# Nanobody substitutions at the surface of a Flavobacterium GLPGLI family protein

The target, a GLPGLI family protein from Flavobacterium: MKKLLILGLLFLAHYSFSQHIEFLRKNDSIEDPKYRQFIYLTEKTDLANARLIATVKATGELKNVVRLFDKIKSETQKYGANAFKFESFRKLDNATGELILSTFFCEDALFEANVIHIPKNKIFVYGSQDLTENKTQSYKVQGEKYEIGNGQFKVFDVKIGEEIKVSKGGFTGMALWIKRRENEYSTFLSFSGIGMTGIGIGPANVGVGVNITTGRITRIEPNLALALLKIYSEQQ

The starting nanobody, numbered sequentially along its chain: DVQLQASGGGSVQAGGSLRLSCVASQNLFQFYVVGWYRQVPGSQRERVALILAWYTLYAGSVEGRFTISRDNAKNSIYLQMNNLKPEDSAVYYCRAKNSDIYWGQGTQVTVSS

The two are predicted to dock like this:
Amino acid sequence: MKKLLILGLLFLAHYSFSQHIEFLRKNDSIEDPKYRQFIYLTEKTDLANARLIATVKATGELKNVVRLFDKIKSETQKYGANAFKFESFRKLDNATGELILSTFFCEDALFEANVIHIPKNKIFVYGSQDLTENKTQSYKVQGEKYEIGNGQFKVFDVKIGEEIKVSKGGFTGMALWIKRRENEYSTFLSFSGIGMTGIGIGPANVGVGVNITTGRITRIEPNLALALLKIYSEQQ
Amino acid sequence: DVQLQASGGGSVQAGGSLRLSCVASQNLFQFYVVGWYRQVPGSQRERVALILAWYTLYAGSVEGRFTISRDNAKNSIYLQMNNLKPEDSAVYYCRAKNSDIYWGQGTQVTVSS
């Protein structure tokens, strides 16, 4: 009796931290959506020909702020959304926050107009997605030491043809060498596995396993990474 | 001036495969969008596949059967077409876009039943 009640309370506690979704606006859905994409729309992109699907508020825990984004994405893709625009983010208290996105169905011409505004030739480094804590992580770029805090990002410019080394965790850690050609899109890096949600996440779904290392570097899916630029604060 | 030269069209039976190539006279890095369109006489050109940024976009009718790719070292854009159907018969055009839009000359694809 007592053990079953404790287990029941633990399960309820887990569910009580789930994200709550509110549709602030909702238009007609796209029947049988064909897109698997959820593309970041810049504020410079003319949305006159974009079909609004929904403006959605997600409220929930900040232990992993990406869950607010993922919840909005999953809920609006059911209605045919293939794109989104950042509206707002705010902390409600130390443990909970609110994310508002507008979501759209966009045709190819709008994506062509949007892509010219996406950042090129940059390396973005992101701190942890746990916005409930004030922690920092150390890393190196071209041998120089840097720190990045939870909910922060930092930008490094890359010259065409320049090779930039990013490393984490010293000799027993990980390093990436990044070289950019003219007009190549930016790279978005995490030391905290931003966007990884399951067992067996790895490059090309091949690197299933636990690596013993003093640091890891992973790439963030670009549309999520661009959304995080609006949620995170740029490190000074 | 930019010129695009498409090739690799031809005749094939349904279920067959073809690979289209498009060679640009200039560096592909200058273009925000590259891709393939097709046109049946009497109809408008329709998008087949595009590369923009780190994504590809496919027409629903070709998804899973066609694959677009690019080789920046060769200034070339490719379209691998598998499991071809009679409705894929068209003139195929490569396209590249920066501030301007550039079209290749068409290459005919004919799929017999």

All structures here are computed, and every change in binding is a prediction rather than a measurement.

## CDR2 and the neighbouring loops

The first candidate, Y55K/R95N, ranks far worse than the starting design. In the starting nanobody, Tyr55 of CDR2 rests against target Ile39, and Arg95 of CDR3 forms a salt bridge with target Glu112. The candidate has no reliable modelled pose, so its contacts cannot be read. Losing the arginine's charge is a plausible cause, but the new lysine may also contribute.

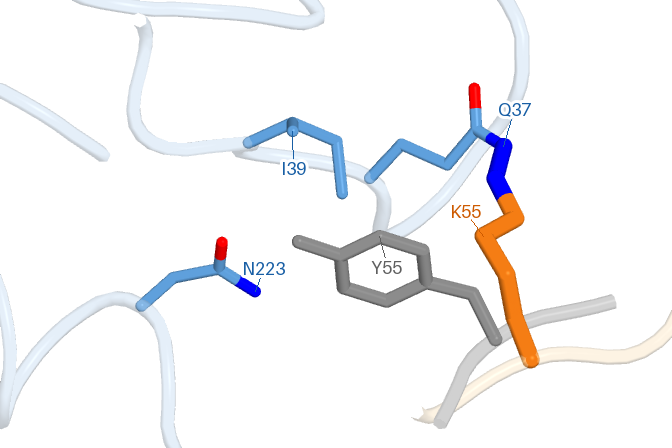
Y55K near target Gln37, Ile39 and Asn223, with the old side chain in gray, the new one in orange and target residues in blue. These views use one predicted model apiece and draw its polar contacts as dashes; the discussion ignores those that don't recur across predictions.

L52W also ranks far worse than the starting design. Leu52 of CDR2 lies against Phe111 and Val115, a hydrophobic patch on a target helix. With tryptophan there, the complex cannot be modelled with confidence, suggesting that the large, rigid indole is hard to accommodate.

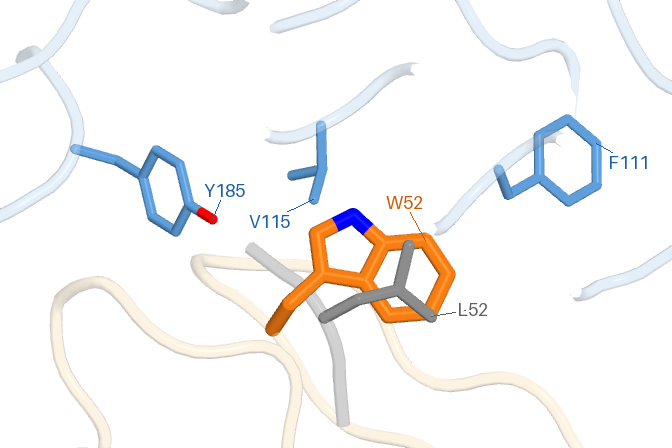
L52W with target Phe111, Val115 and Tyr185.

With Y32T/Y55L, the modelled interaction gets weaker. Tyr32 of CDR1 lies against target Ile116 and Lys120, whereas the shorter threonine only grazes these and nearby Val115 and Tyr185. Leu55 retains target Ile39 and adds Gln37, while binder Trp54 gains target Phe188. The loss of aromatic surface at position 32 may outweigh these additions, although the substitutions are not separated.

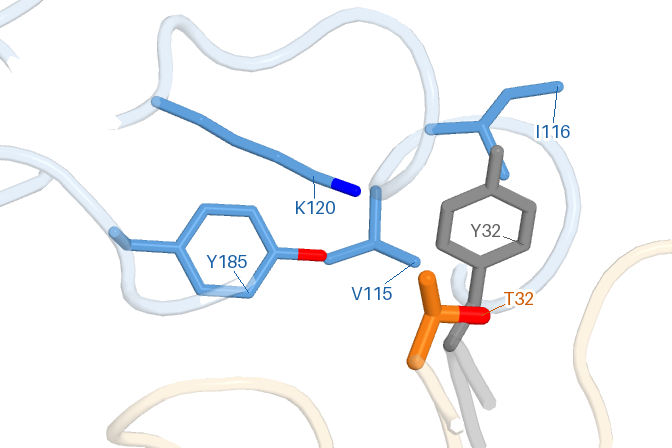
Y32T with target Val115, Ile116, Lys120 and Tyr185.

T56S ranks better than the starting design and becomes the best design so far. Either residue at this CDR2 position makes a backbone hydrogen bond with Gln37, in a target loop. Serine lacks threonine's methyl group, but the unchanged contact does not explain the gain.

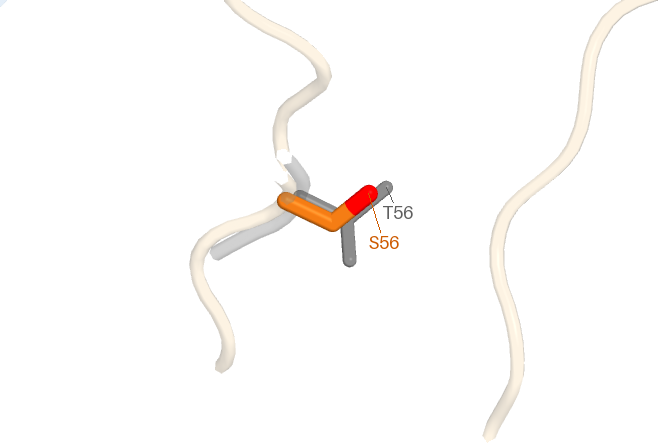
T56S, with no target residue near enough to be drawn.

On the Ser56 background, L57F weakens the modelled interaction. Leu57 of CDR2 touches target Phe111, and phenylalanine keeps that contact while extending to Gln37 and Ile39. Wider contact thus need not mean a better fit, and the ring may crowd this part of the interface.

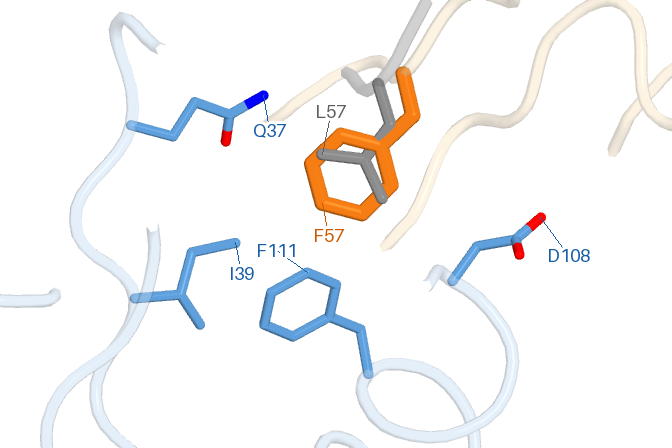
L57F with target Gln37, Ile39, Asp108 and Phe111.

For Y55D/K97R, the modelled interaction gets stronger, and both substitutions join Ser56 in the best design so far. Asp55 keeps the tyrosine's contact with target Ile39 and adds a hydrogen bond to Asn223, despite lying near the like charge of Glu221. In CDR3, Arg97 preserves the lysine's salt bridge to target Glu112 and also settles against that residue. Binder Phe29 gains target Glu184, and binder Trp54 exchanges Leu226 for Ser186. Either substitution could account for the improvement.

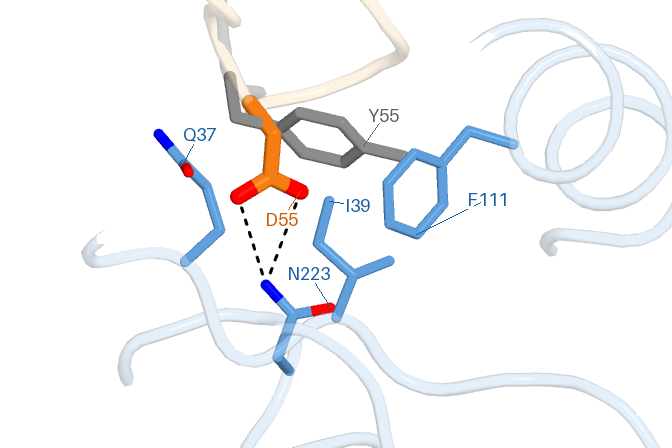
Y55D with target Gln37, Ile39, Phe111 and Asn223.

## The helical face and the acidic loop

N27S/L50K/L57V ranks far worse than the best design so far. Position 27 in CDR1 has no lasting contact with the target as either residue. In CDR2, Leu50 rests against target Asp108, and lysine adds salt bridges to both Asp108 and Glu112. Leu57, which by now meets target Gln37 and Phe111, gives way to a valine that merely brushes Gln37 and Asp108. The lost hydrophobic contact may be costly, or the lysine may crowd acids already paired with binder arginines.

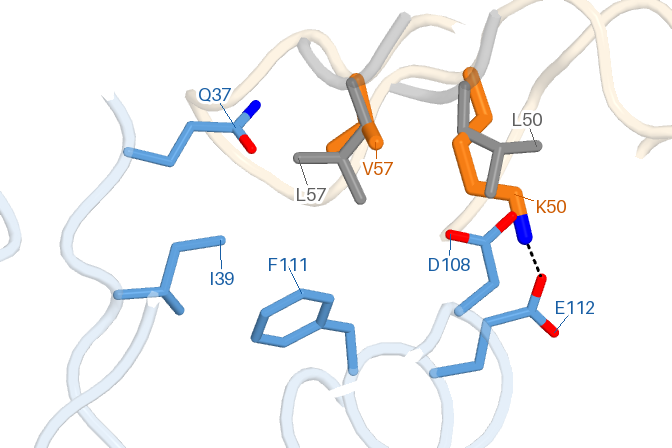
L57V and L50K with target Gln37, Ile39, Asp108, Phe111 and Glu112.

F29N/L52V/I101D ranks better, and all three substitutions are carried forward. In CDR1, Phe29 lies along target Arg181, Glu182 and Glu184, whereas asparagine meets Glu182, Asn183 and Glu184, a polar loop that plausibly suits its amide. Val52 keeps target Phe111 and Val115 but gives up the leucine's contact with Glu112. Position 101 in CDR3 makes no persistent contact before or after. Binder Tyr32 gains target Val115, and binder Trp54 loses Ser186. The benefit cannot be assigned to any one substitution.

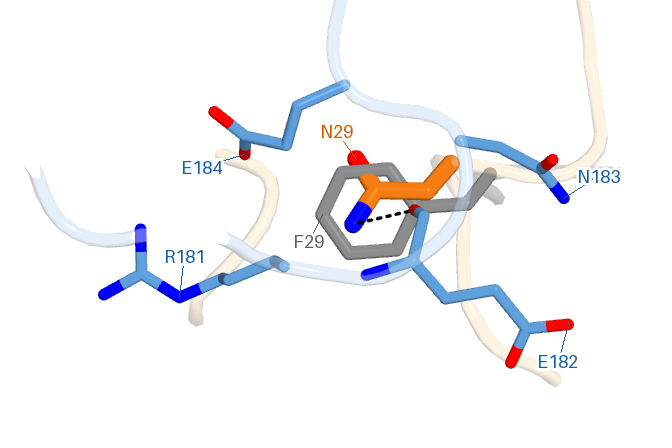
F29N with target Arg181, Glu182, Asn183 and Glu184.

D55Y, which restores the original tyrosine, makes the modelled interaction much weaker than in the best design so far. The ring still touches target Ile39, but the hydrogen bond to Asn223 disappears. Binder Val52 also loses target Phe111, and binder Leu57 loses Gln37. New contacts from binder Trp54 to Leu226 and from binder Arg70 to Asn183 do not compensate. This single change shows that Asp55 matters on this background, perhaps by both engaging Asn223 and letting CDR2 seat closely.

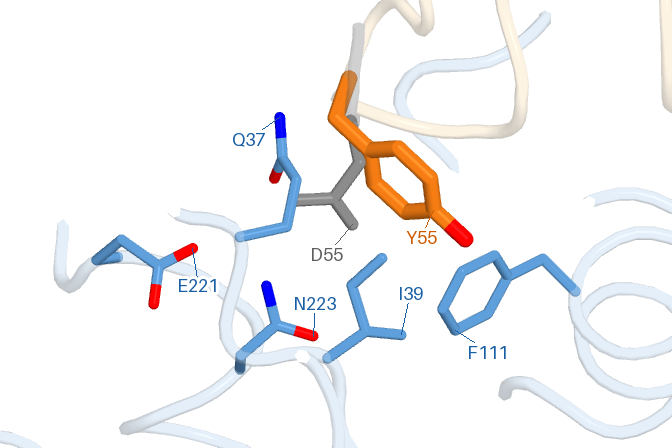
D55Y with target Gln37, Ile39, Phe111, Glu221 and Asn223.

The V52Y candidate ranks worse. Tyrosine retains the valine's contacts with target Phe111 and Val115, reaches Ile39, and forms hydrogen bonds to Asn114 and the backbone of Phe111. Binder Trp54 also picks up target Leu226. Taken with the earlier tryptophan, the result suggests that aromatic bulk at position 52 costs more than added contacts return.

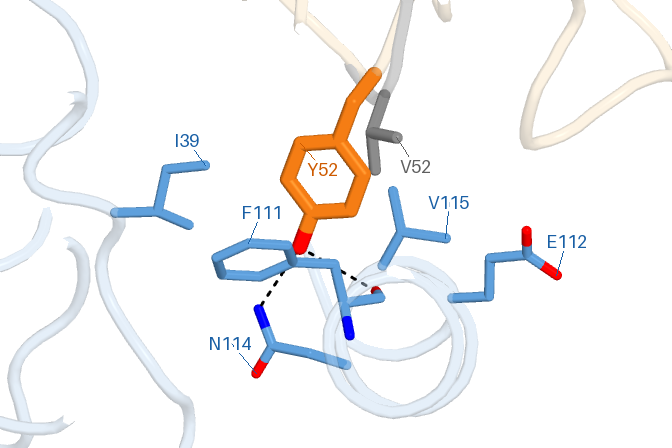
V52Y with target Ile39, Phe111, Glu112, Asn114 and Val115.

The modelled interaction weakens with N29R/V33N. Arg29 trades the asparagine's fit along target Glu182 to Glu184 for a salt bridge with Glu184, but it also lies against the positively charged Arg181. Asn33 in CDR1 touches target Glu112, as valine did. Binder Val52 loses target Val115, while binder Tyr32 gains Lys120 and binder Leu50 gains Glu112. Charge repulsion and looser hydrophobic contact are both possible causes.

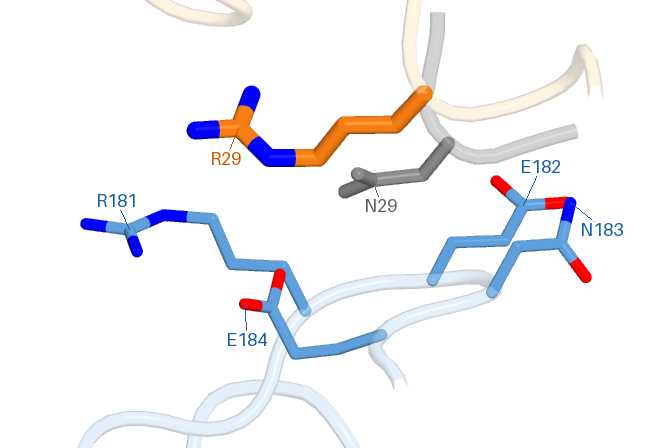
N29R with target Arg181, Glu182, Asn183 and Glu184.

## CDR2 and its surroundings

V52M/Y58R ranks far worse than the best design so far, and yields no dependable pose. Methionine puts a longer side chain where Val52 meets target Phe111 and Val115. Tyr58 of CDR2 has no consistent target contact to lose, but this alone does not make its replacement harmless, and either substitution may be responsible.

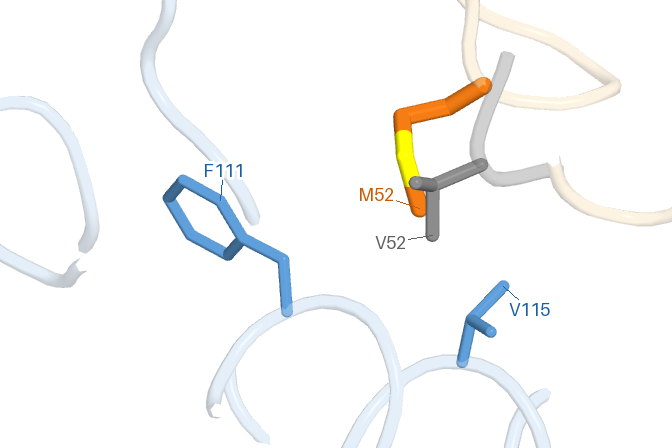
V52M with target Phe111 and Val115.

Under N29F/D55Y, a return to two starting residues, the modelled interaction gets much weaker. Phe29 regains target Arg181 in place of Asn183, and Tyr55 keeps Ile39 without the hydrogen bond to Asn223. Binder Val52 and Leu57 again lose target Phe111 and Gln37, respectively. Because D55Y alone also causes a large drop, this candidate says little about position 29.

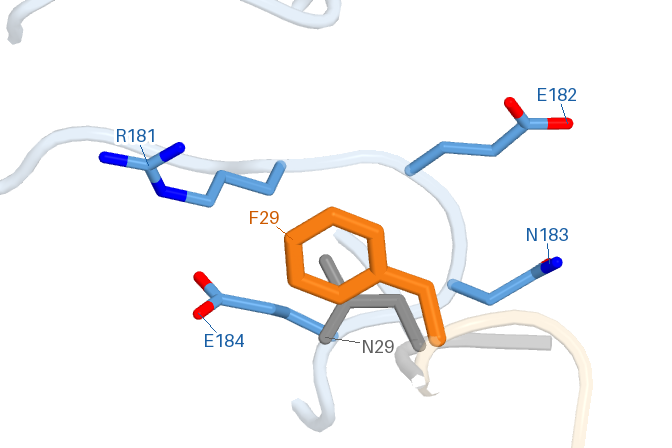
N29F with target Arg181, Glu182, Asn183 and Glu184.

N29R/L50F/D55Q likewise ranks far worse. Arg29 leaves the asparagine's contacts and sits against target Arg181, here without a compensating salt bridge. Phe50 touches target Asp108, as leucine did. Gln55 retains target Ile39 but, although polar, does not reproduce the aspartate's hydrogen bond to Asn223. That loss is consistent with the tyrosine results, though the other substitutions may share the cost.

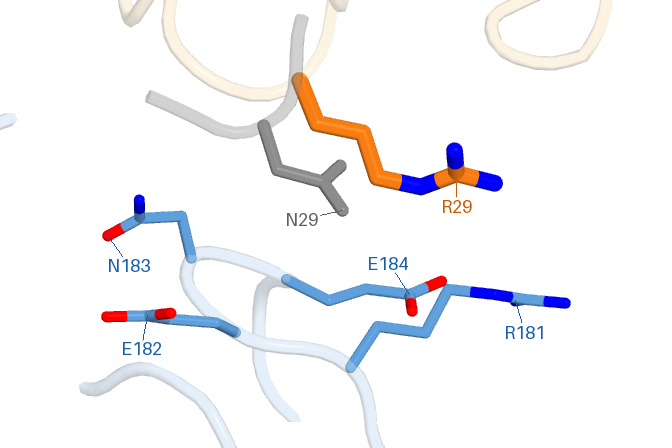
N29R with target Arg181, Glu182, Asn183 and Glu184.

With Y58N alone, the modelled interaction becomes much weaker. Tyr58 makes no sustained contact with the target, and asparagine only skims target Tyr35, so the contacts do not explain the loss. The tyrosine may support the conformation of CDR2, which could also bear on the V52M/Y58R result.

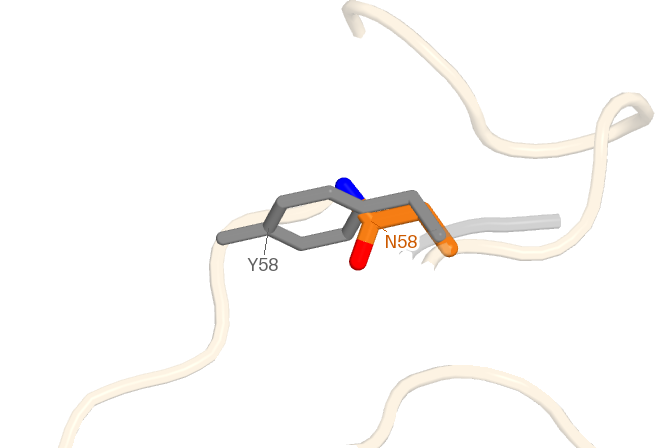
Y58N, with no target residue near enough to be drawn.

## The interface as a whole

The best design overall carries F29N/L52V/Y55D/T56S/K97R/I101D. It ranks far better than the starting nanobody, and its interface is predicted with confidence.

Its sequence is: DVQLQASGGGSVQAGGSLRLSCVASQNLNQFYVVGWYRQVPGSQRERVALIVAWDSLYAGSVEGRFTISRDNAKNSIYLQMNNLKPEDSAVYYCRARNSDDYWGQGTQVTVSS

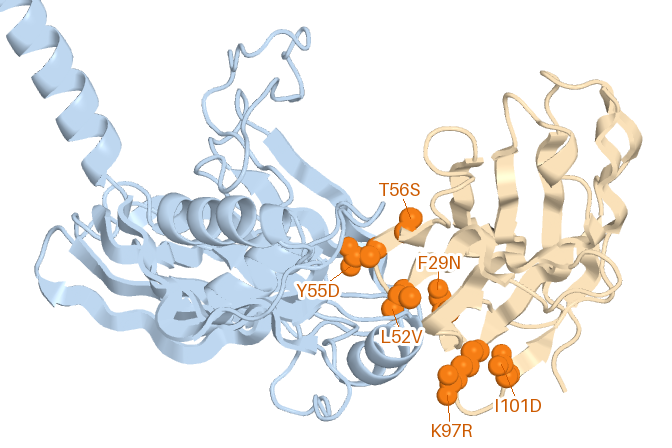
The final complex, with the target in pale blue, the binder in pale orange and side chains that differ from the start as orange spheres.

The predictions favor a binder whose CDR2 combines compact hydrophobic side chains with a well-placed polar one. Binder Val52 covers target Phe111 and Val115, and Leu57 meets Gln37 and Phe111. Asp55 hydrogen bonds to target Asn223, while serine is preferred to threonine at position 56, beside Gln37. Binder Trp54 lies among target Ile118, Tyr185, Phe188 and Pro222, with binder Ala53 against Tyr185, although neither position is varied here.

Around this core, the best design pairs binder Arg47 with target Asp108, and binder Arg95 and Arg97 with Glu112. Binder Leu50 and Val33 rest against the same acids, Tyr32 covers target Val115 and Ile116, and the neutral Asn29 follows the loop from Glu182 to Glu184. Most of these choices are supported only by contacts or by combined substitutions.

The predictions argue most directly against aromatic side chains at binder positions 52 and 57, tyrosine in place of Asp55, and asparagine in place of Tyr58. Less certainly, they discourage arginine at position 29, near target Arg181, and the removal of Tyr32 or Arg95. On this surface, they favor a close fit over extra contacts gained through bulk.